The target was putative polygalacturonase inhibitor 1 from commelinids, possibly just one domain of it.

Target sequence: MTKIDLSWNELEFDMTRVVFPRRLTKLDLSHNRIRGRVSKSLMDLNQLKDLNLTYNQLCGEIPTGRAMVSHGAECYLHNKCLCGTPLPPCHKASRS

Starting nanobody, numbered sequentially along the chain: QVQLQESGGGLVQAGGSLRLSCAASGSFFSDDAMGWYRQAPGKEREFVAAIFDEEFIVYADSVKGRFTISRDNAKNTVYLQMNSLKPEDTAVYYCAVRRLDGEPTRYWGQGTQVTVSS

All structures and changes in binding described here were predicted by a computational model, and none was measured.

Round 1 made two replacements in the nanobody, Val58→Tyr in CDR2 and Leu100→Asn in CDR3. Predicted affinity decreased sharply from the starting design, which served as the baseline. Val58 had rested against the target's Phe13, while Leu100 had only grazed its Asp5. The variant could not be placed reliably, so its contacts were unknown, but a tyrosine ring may have been too large for the space beside Phe13.

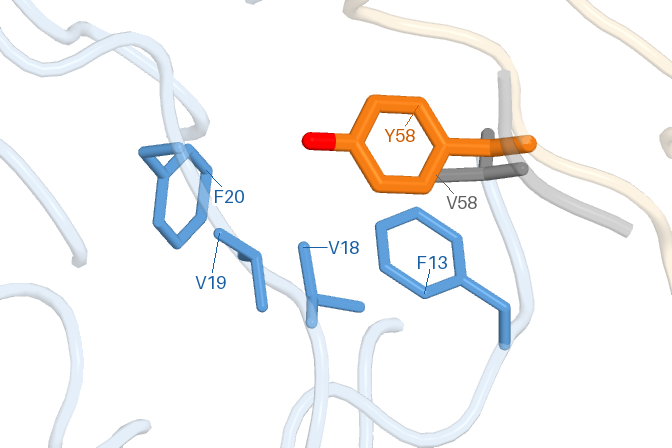
Val58→Tyr near the target's Phe13, Val18, Val19 and Phe20, with the old side chain in gray, the new one in orange and target residues in blue. Dashes in these pictures mark polar contacts in a single prediction; the text goes by what most predictions agree on, which may be fewer bonds.

Round 2 combined Phe56→Met and Val58→Thr, both in CDR2, and ranked far below the baseline. Phe56 had lain against a hydrophobic patch formed by the target's Ile4, Leu6, Val18 and Phe20. No dependable complex emerged. Methionine lacks the flat ring and threonine puts a hydroxyl where valine has a methyl, so either could have weakened the nonpolar packing.

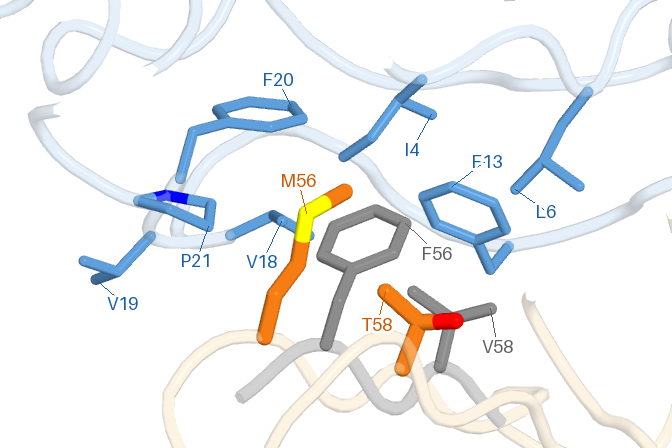
Phe56→Met and Val58→Thr with the target's Ile4, Leu6, Phe13, Val18, Val19, Phe20 and Pro21.

Tyr59→Ile in CDR2 and Arg98→Glu in CDR3, tried in round 3, were predicted to impair binding severely. Tyr59 had only brushed the target's Phe13. Arg98 had formed a salt bridge with the target's Asp5 and hydrogen bonds to the backbone of Asp5 and Ser7. The new binding mode was uncertain, but putting a negative charge next to Asp5 seemed the likelier problem.

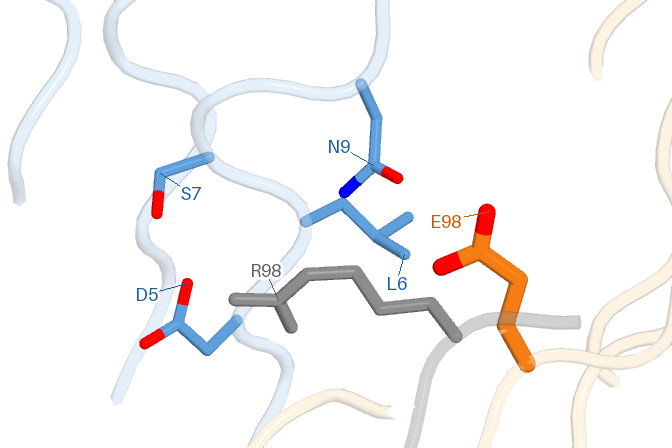
Arg98→Glu beside the target's Asp5, Leu6, Ser7 and Asn9.

In round 4, the CDR2 replacements Asp53→Glu and Tyr59→Met left predicted affinity essentially unchanged. Asp53 had packed against the target's Met1, which the longer glutamate only skimmed, and Met59 stayed as marginal to the target's Phe13 as tyrosine had been. Neither original side chain appeared essential. The starting design remained the baseline.

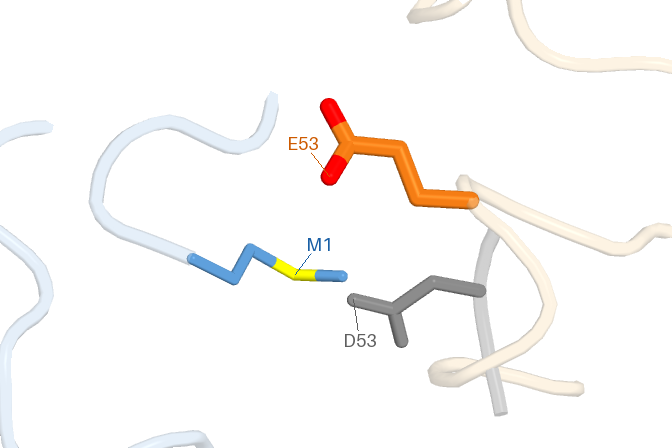
Asp53→Glu next to the target's Met1.

Round 5 changed the same positions with Asp53→Val and Tyr59→Trp, and the design ranked much lower. It had no trustworthy pose, and the modest original contacts with the target's Met1 and Phe13 did not explain so large a drop. A branched valine or a bulky tryptophan might have disturbed the shape of CDR2.

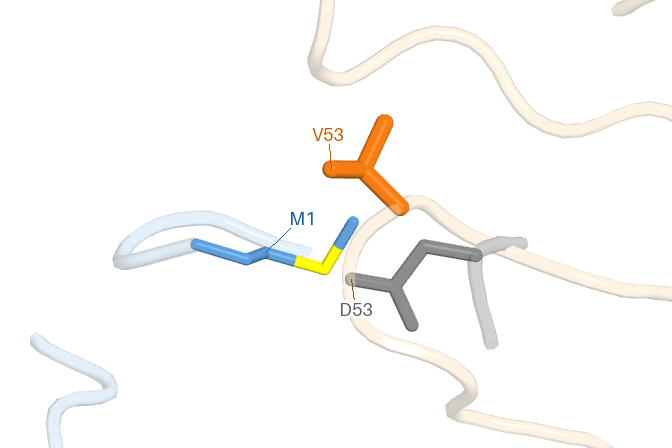
Asp53→Val next to the target's Met1.

With Ala33→Arg in CDR1 and Val58→Met in round 6, predicted affinity decreased steeply. Ala33 had sat just within reach of the target's Leu6, a nonpolar neighbor for a long, charged arginine. Methionine kept position 58 hydrophobic but lost valine's compact shape against the target's Phe13. With the complex unresolved, either replacement could have been responsible.

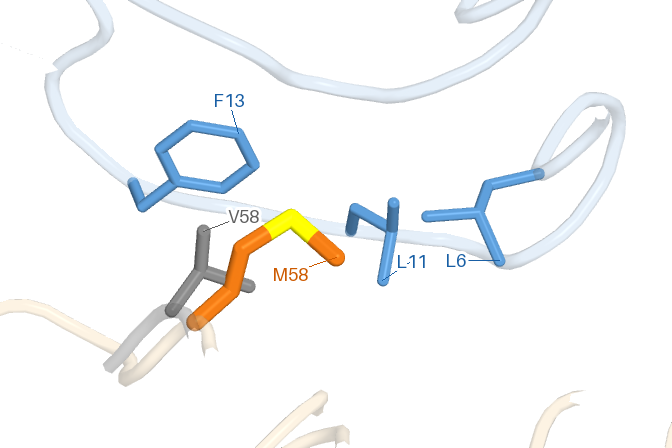
Val58→Met with the target's Leu6, Leu11 and Phe13.

Round 7 paired Val58→Trp with Arg98→Asn and was predicted to impair binding greatly. The model settled on no clear arrangement. Tryptophan would need far more room beside the target's Phe13, and the short, neutral asparagine could not reproduce arginine's salt bridge to the target's Asp5.

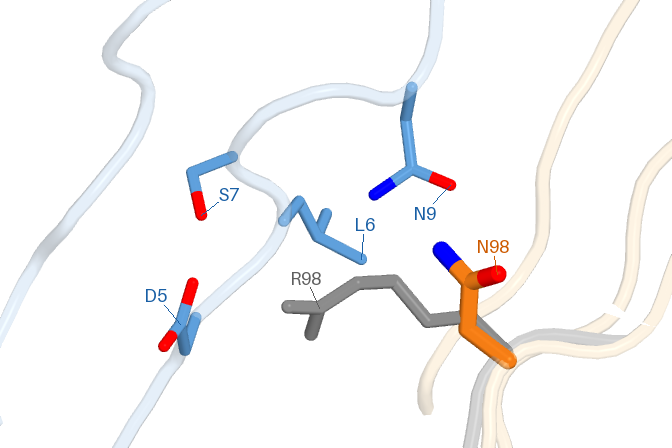
Arg98→Asn, with the variant laid onto the baseline pose, near the target's Asp5, Leu6, Ser7 and Asn9.

For round 8, the replacements were Glu55→Asp in CDR2 and Arg98→His. The variant ranked lower. His98 packed against the target's Leu6 and hydrogen-bonded to its Asn9, but the salt bridge to Asp5 and the backbone hydrogen bonds were gone. Position 55 merely traded faint contacts with the target's Met1 and Pro21 for one with Val19. An unfavorable pairing of the nanobody's Asp61 with the target's Asp14 also disappeared, yet the gains apparently could not make up for the arginine.

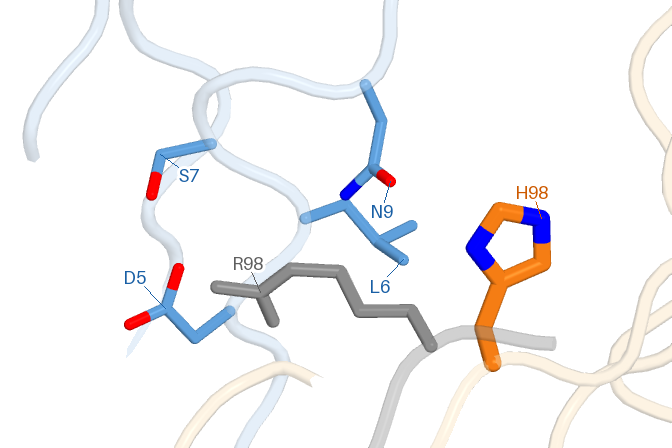
Arg98→His among the target's Asp5, Leu6, Ser7 and Asn9.

Glu55→Met and Phe56→Met came in round 9 and brought a large decrease in predicted affinity. No reliable complex was found. Glu55 had been peripheral, so suspicion fell on the loss of the Phe56 ring, as in round 2. A flexible methionine probably covered the target's hydrophobic patch less well.

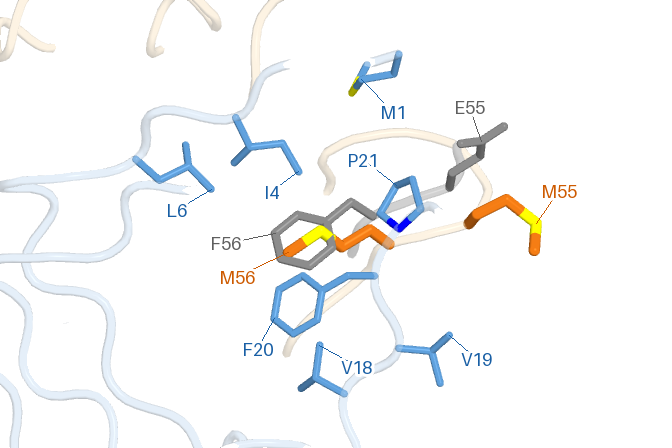
Phe56→Met and Glu55→Met with the target's Met1, Ile4, Leu6, Val18, Val19, Phe20 and Pro21.

Round 10 introduced Ala50→Ser in CDR2 and Arg106→Glu in CDR3, and ranked far lower. Ala50 had lightly touched the target's Leu11. Arg106 had packed against the target's Asn9, hydrogen-bonded to its backbone and formed a salt bridge with Glu10. The variant's placement was uncertain, but a glutamate at 106 would be expected to repel Glu10.

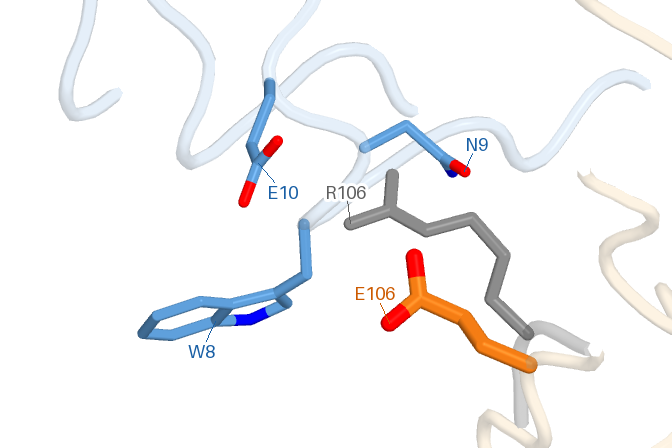
Arg106→Glu, with the variant laid onto the baseline pose, beside the target's Trp8, Asn9 and Glu10.

In round 11, Phe56→Asn with Tyr59→Met was predicted to impair binding heavily. There was no credible pose to inspect. Since Met59 had been tolerated in round 4, the probable cause was asparagine, a small polar side chain poorly suited to the target's Ile4, Leu6, Val18 and Phe20.

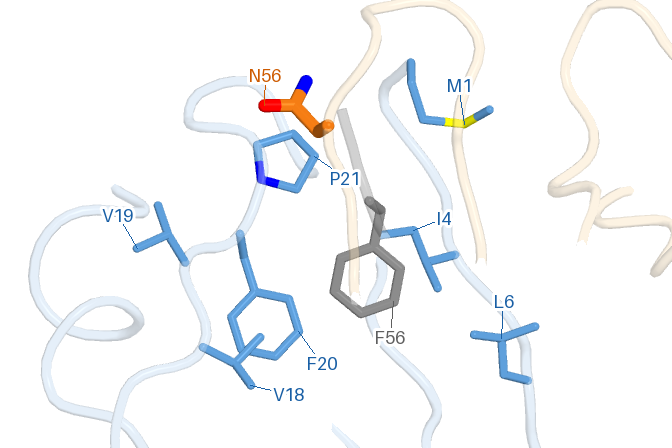
Phe56→Asn facing the target's Met1, Ile4, Leu6, Val18, Val19, Phe20 and Pro21.

Round 12 tried Tyr59→Leu and Arg106→Tyr. Predicted affinity again decreased greatly, with no well-defined complex. A rigid ring may have fitted poorly where the flexible arginine had lain along the target's Asn9, though an effect of Leu59 could not be excluded.

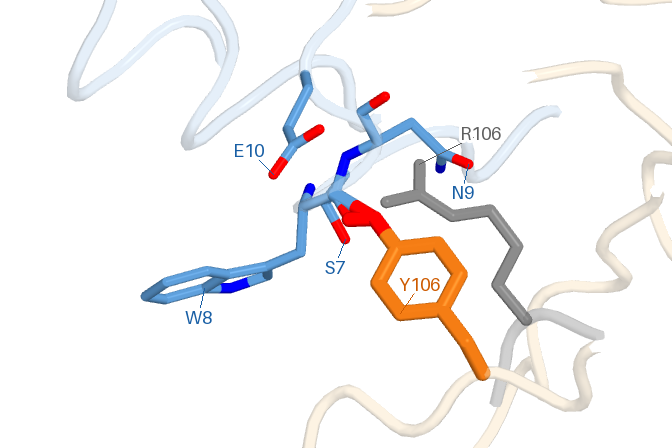
Arg106→Tyr near the target's Ser7, Trp8, Asn9 and Glu10.

Round 13 made two CDR3 replacements, Glu103→Ile and Arg106→Leu, and predicted affinity increased. Leu106 gave up the salt bridge and hydrogen bond but packed against the target's Asn9 and Glu10, so a positive charge there was evidently dispensable. Position 103 had no consistent target contact before or after. Elsewhere, the nanobody's Phe52 gained packing against the target's Lys3, and Arg98 against its Trp8. A closer overall fit may explain the gain, though neither replacement could be credited alone. Both were kept in the new baseline.

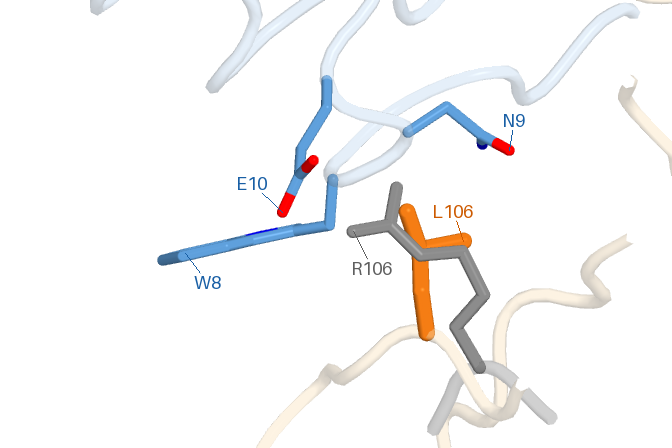
Arg106→Leu, with the old binder laid onto the new pose, beside the target's Trp8, Asn9 and Glu10.

Tyr59→Phe and Leu100→His, in round 14, ranked about level with that baseline. Removing the hydroxyl left position 59 with the same faint contact with the target's Phe13, and His100 just reached the target's Asp5, where leucine now had no regular contact. Both positions seemed peripheral, and neither replacement was kept.

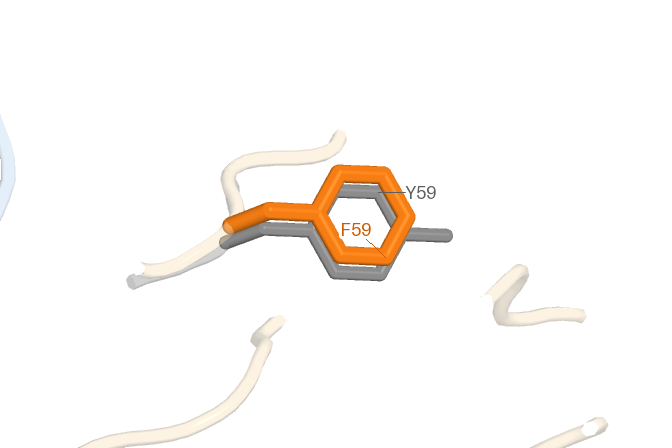
Tyr59→Phe, with no target residue close enough to be drawn.

Round 15 combined Ala33→Lys and Phe56→His, which were predicted to impair binding substantially. The nanobody adopted a different pose. Lys33, in place of an alanine that had grazed the target's Leu6 and Asn9, formed a salt bridge with its Asp50 and a hydrogen bond to the backbone of Lys49. His56 left the hydrophobic patch to pack against the target's Thr25, Lys49 and Asp50, hydrogen-bonding to Thr25. These polar contacts were apparently a poor substitute for the original site.

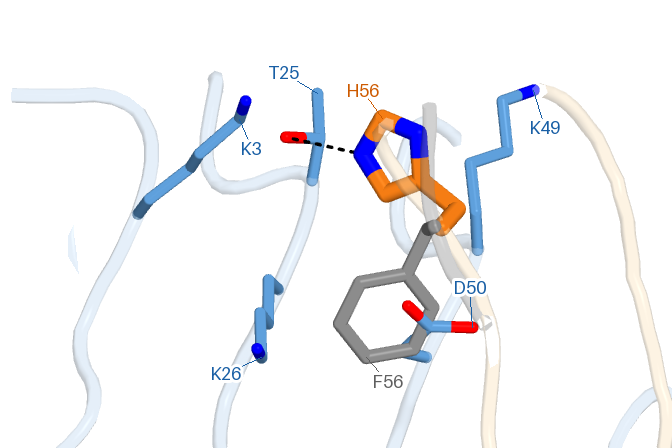
Phe56→His, with the old binder laid onto the new pose, near the target's Lys3, Thr25, Lys26, Lys49 and Asp50.

In round 16, Ile57→Ala in CDR2 and Pro104→Arg in CDR3 were predicted to improve binding. Arg104 packed against the target's Trp8, as proline had, and its charged group could in principle interact favorably with that ring. Position 57 made no stable target contact in either form. The nanobody's Phe52 added packing against the target's Asp5 and Phe56 against Pro21, while Asp53 loosened from Met1, suggesting that CDR2 had resettled. The two effects could not be separated, and both replacements entered the baseline.

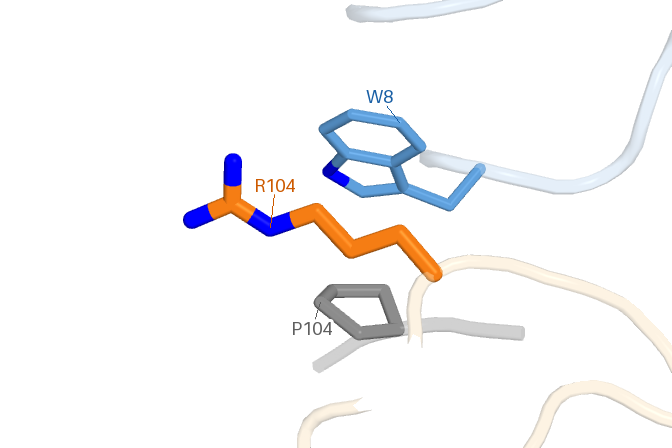
Pro104→Arg against the target's Trp8.

Round 17, with Phe56→Met and Tyr59→Ser, ranked far lower. Phe56 had by then covered the target's Met1, Ile4, Leu6, Val18, Phe20 and Pro21, and the variant yielded no convincing complex. Serine may have contributed, but methionine at 56 had now accompanied a large drop with three different partners.

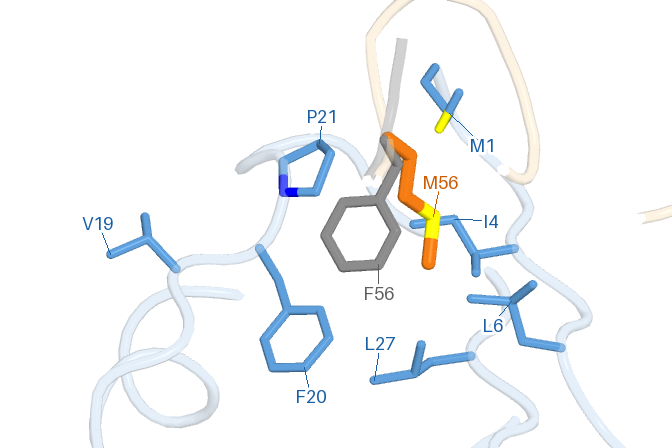
Phe56→Met, with the variant laid onto the baseline pose, near the target's Met1, Ile4, Leu6, Val19, Phe20, Pro21 and Leu27.

Arg98→Leu and Leu106→His followed in round 18, and predicted affinity decreased sharply. Arg98 had engaged the target's Asp5, Ser7 and Trp8, whereas leucine only brushed Leu6 and Asn9. His106 hydrogen-bonded to the target's Asn9 and packed against it, but no longer against Glu10. The pose shifted, and CDR2 lost packing against the target's Met1 and Asp5, consistent with Arg98 having helped hold the nanobody in register.

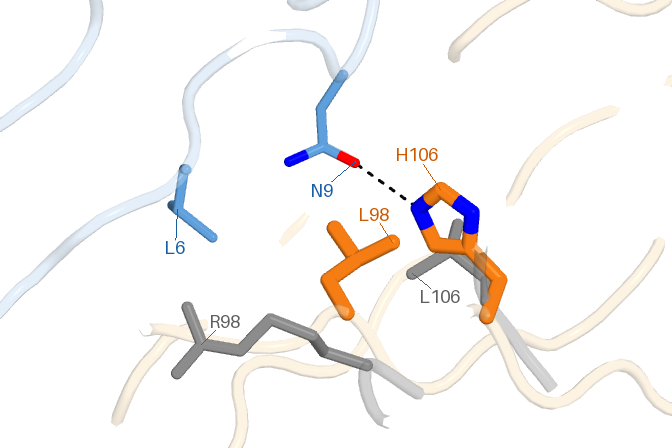
Arg98→Leu and Leu106→His, with the old binder laid onto the new pose, near the target's Leu6 and Asn9.

Round 19 made the CDR2 replacements Asp53→Gly and Glu54→Thr, and the design ranked higher. The contacts did not explain it: position 53 still only grazed the target's Met1, and position 54 still had no lasting contact. Glycine's backbone freedom or the removal of two adjacent negative charges might have eased the loop. Both replacements were kept.

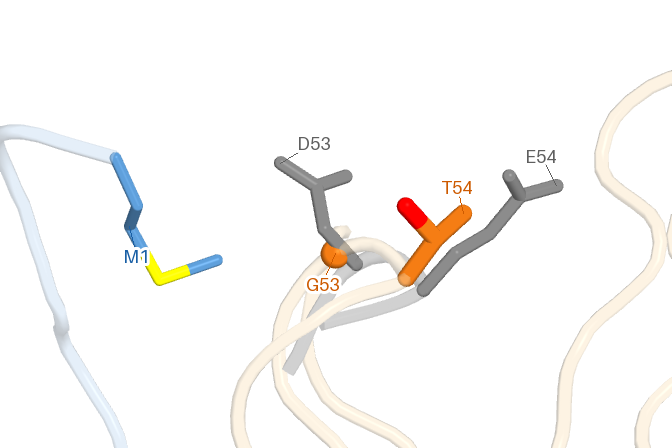
Asp53→Gly and Glu54→Thr near the target's Met1.

That design was the best overall, ranking far above the start with a confidently predicted interface. It carried Asp53→Gly, Glu54→Thr, Ile57→Ala, Glu103→Ile, Pro104→Arg and Arg106→Leu.

Final sequence: QVQLQESGGGLVQAGGSLRLSCAASGSFFSDDAMGWYRQAPGKEREFVAAIFGTEFAVYADSVKGRFTISRDNAKNTVYLQMNSLKPEDTAVYYCAVRRLDGIRTLYWGQGTQVTVSS

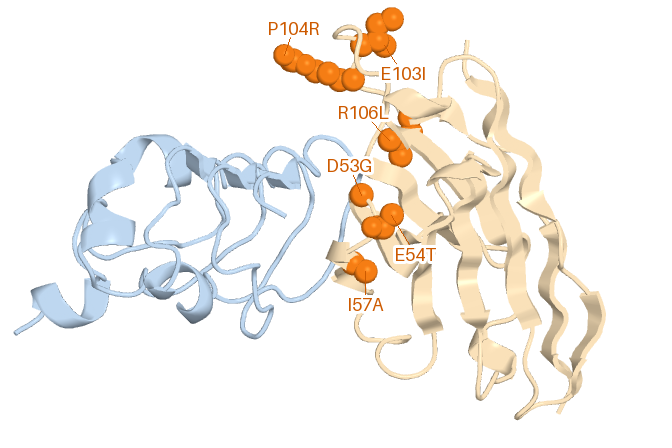
The final complex, with the target in pale blue, the nanobody in pale orange and the side chains that differ from the start as orange spheres.

The predictions favored a binder with a hydrophobic CDR2 face: Phe56 on the target's patch around Ile4, Leu6, Val18 and Phe20, Phe52 along its Met1 to Leu6, and a compact Val58 against its Phe13. In CDR3, they favored Arg98 for the salt bridge to the target's Asp5 and hydrogen bonds to Ser7, with Arg104 against Trp8 and an aliphatic Leu106 against Asn9 and Glu10. The framework, never varied, supplied Tyr37 at the target's Asn9 and Glu10, Phe47 along Leu11 to Phe13, and Asp61, which paired with Arg35 despite lying near Asp14.

Every variant that replaced Phe56, Val58 or Arg98 ranked lower, as did those with a long basic residue at 33 or with glutamate, tyrosine or histidine at 106. Since all replacements came in pairs, these were patterns to avoid rather than isolated effects. The predicted gains came from keeping the central contacts and adjusting the loop residues around them.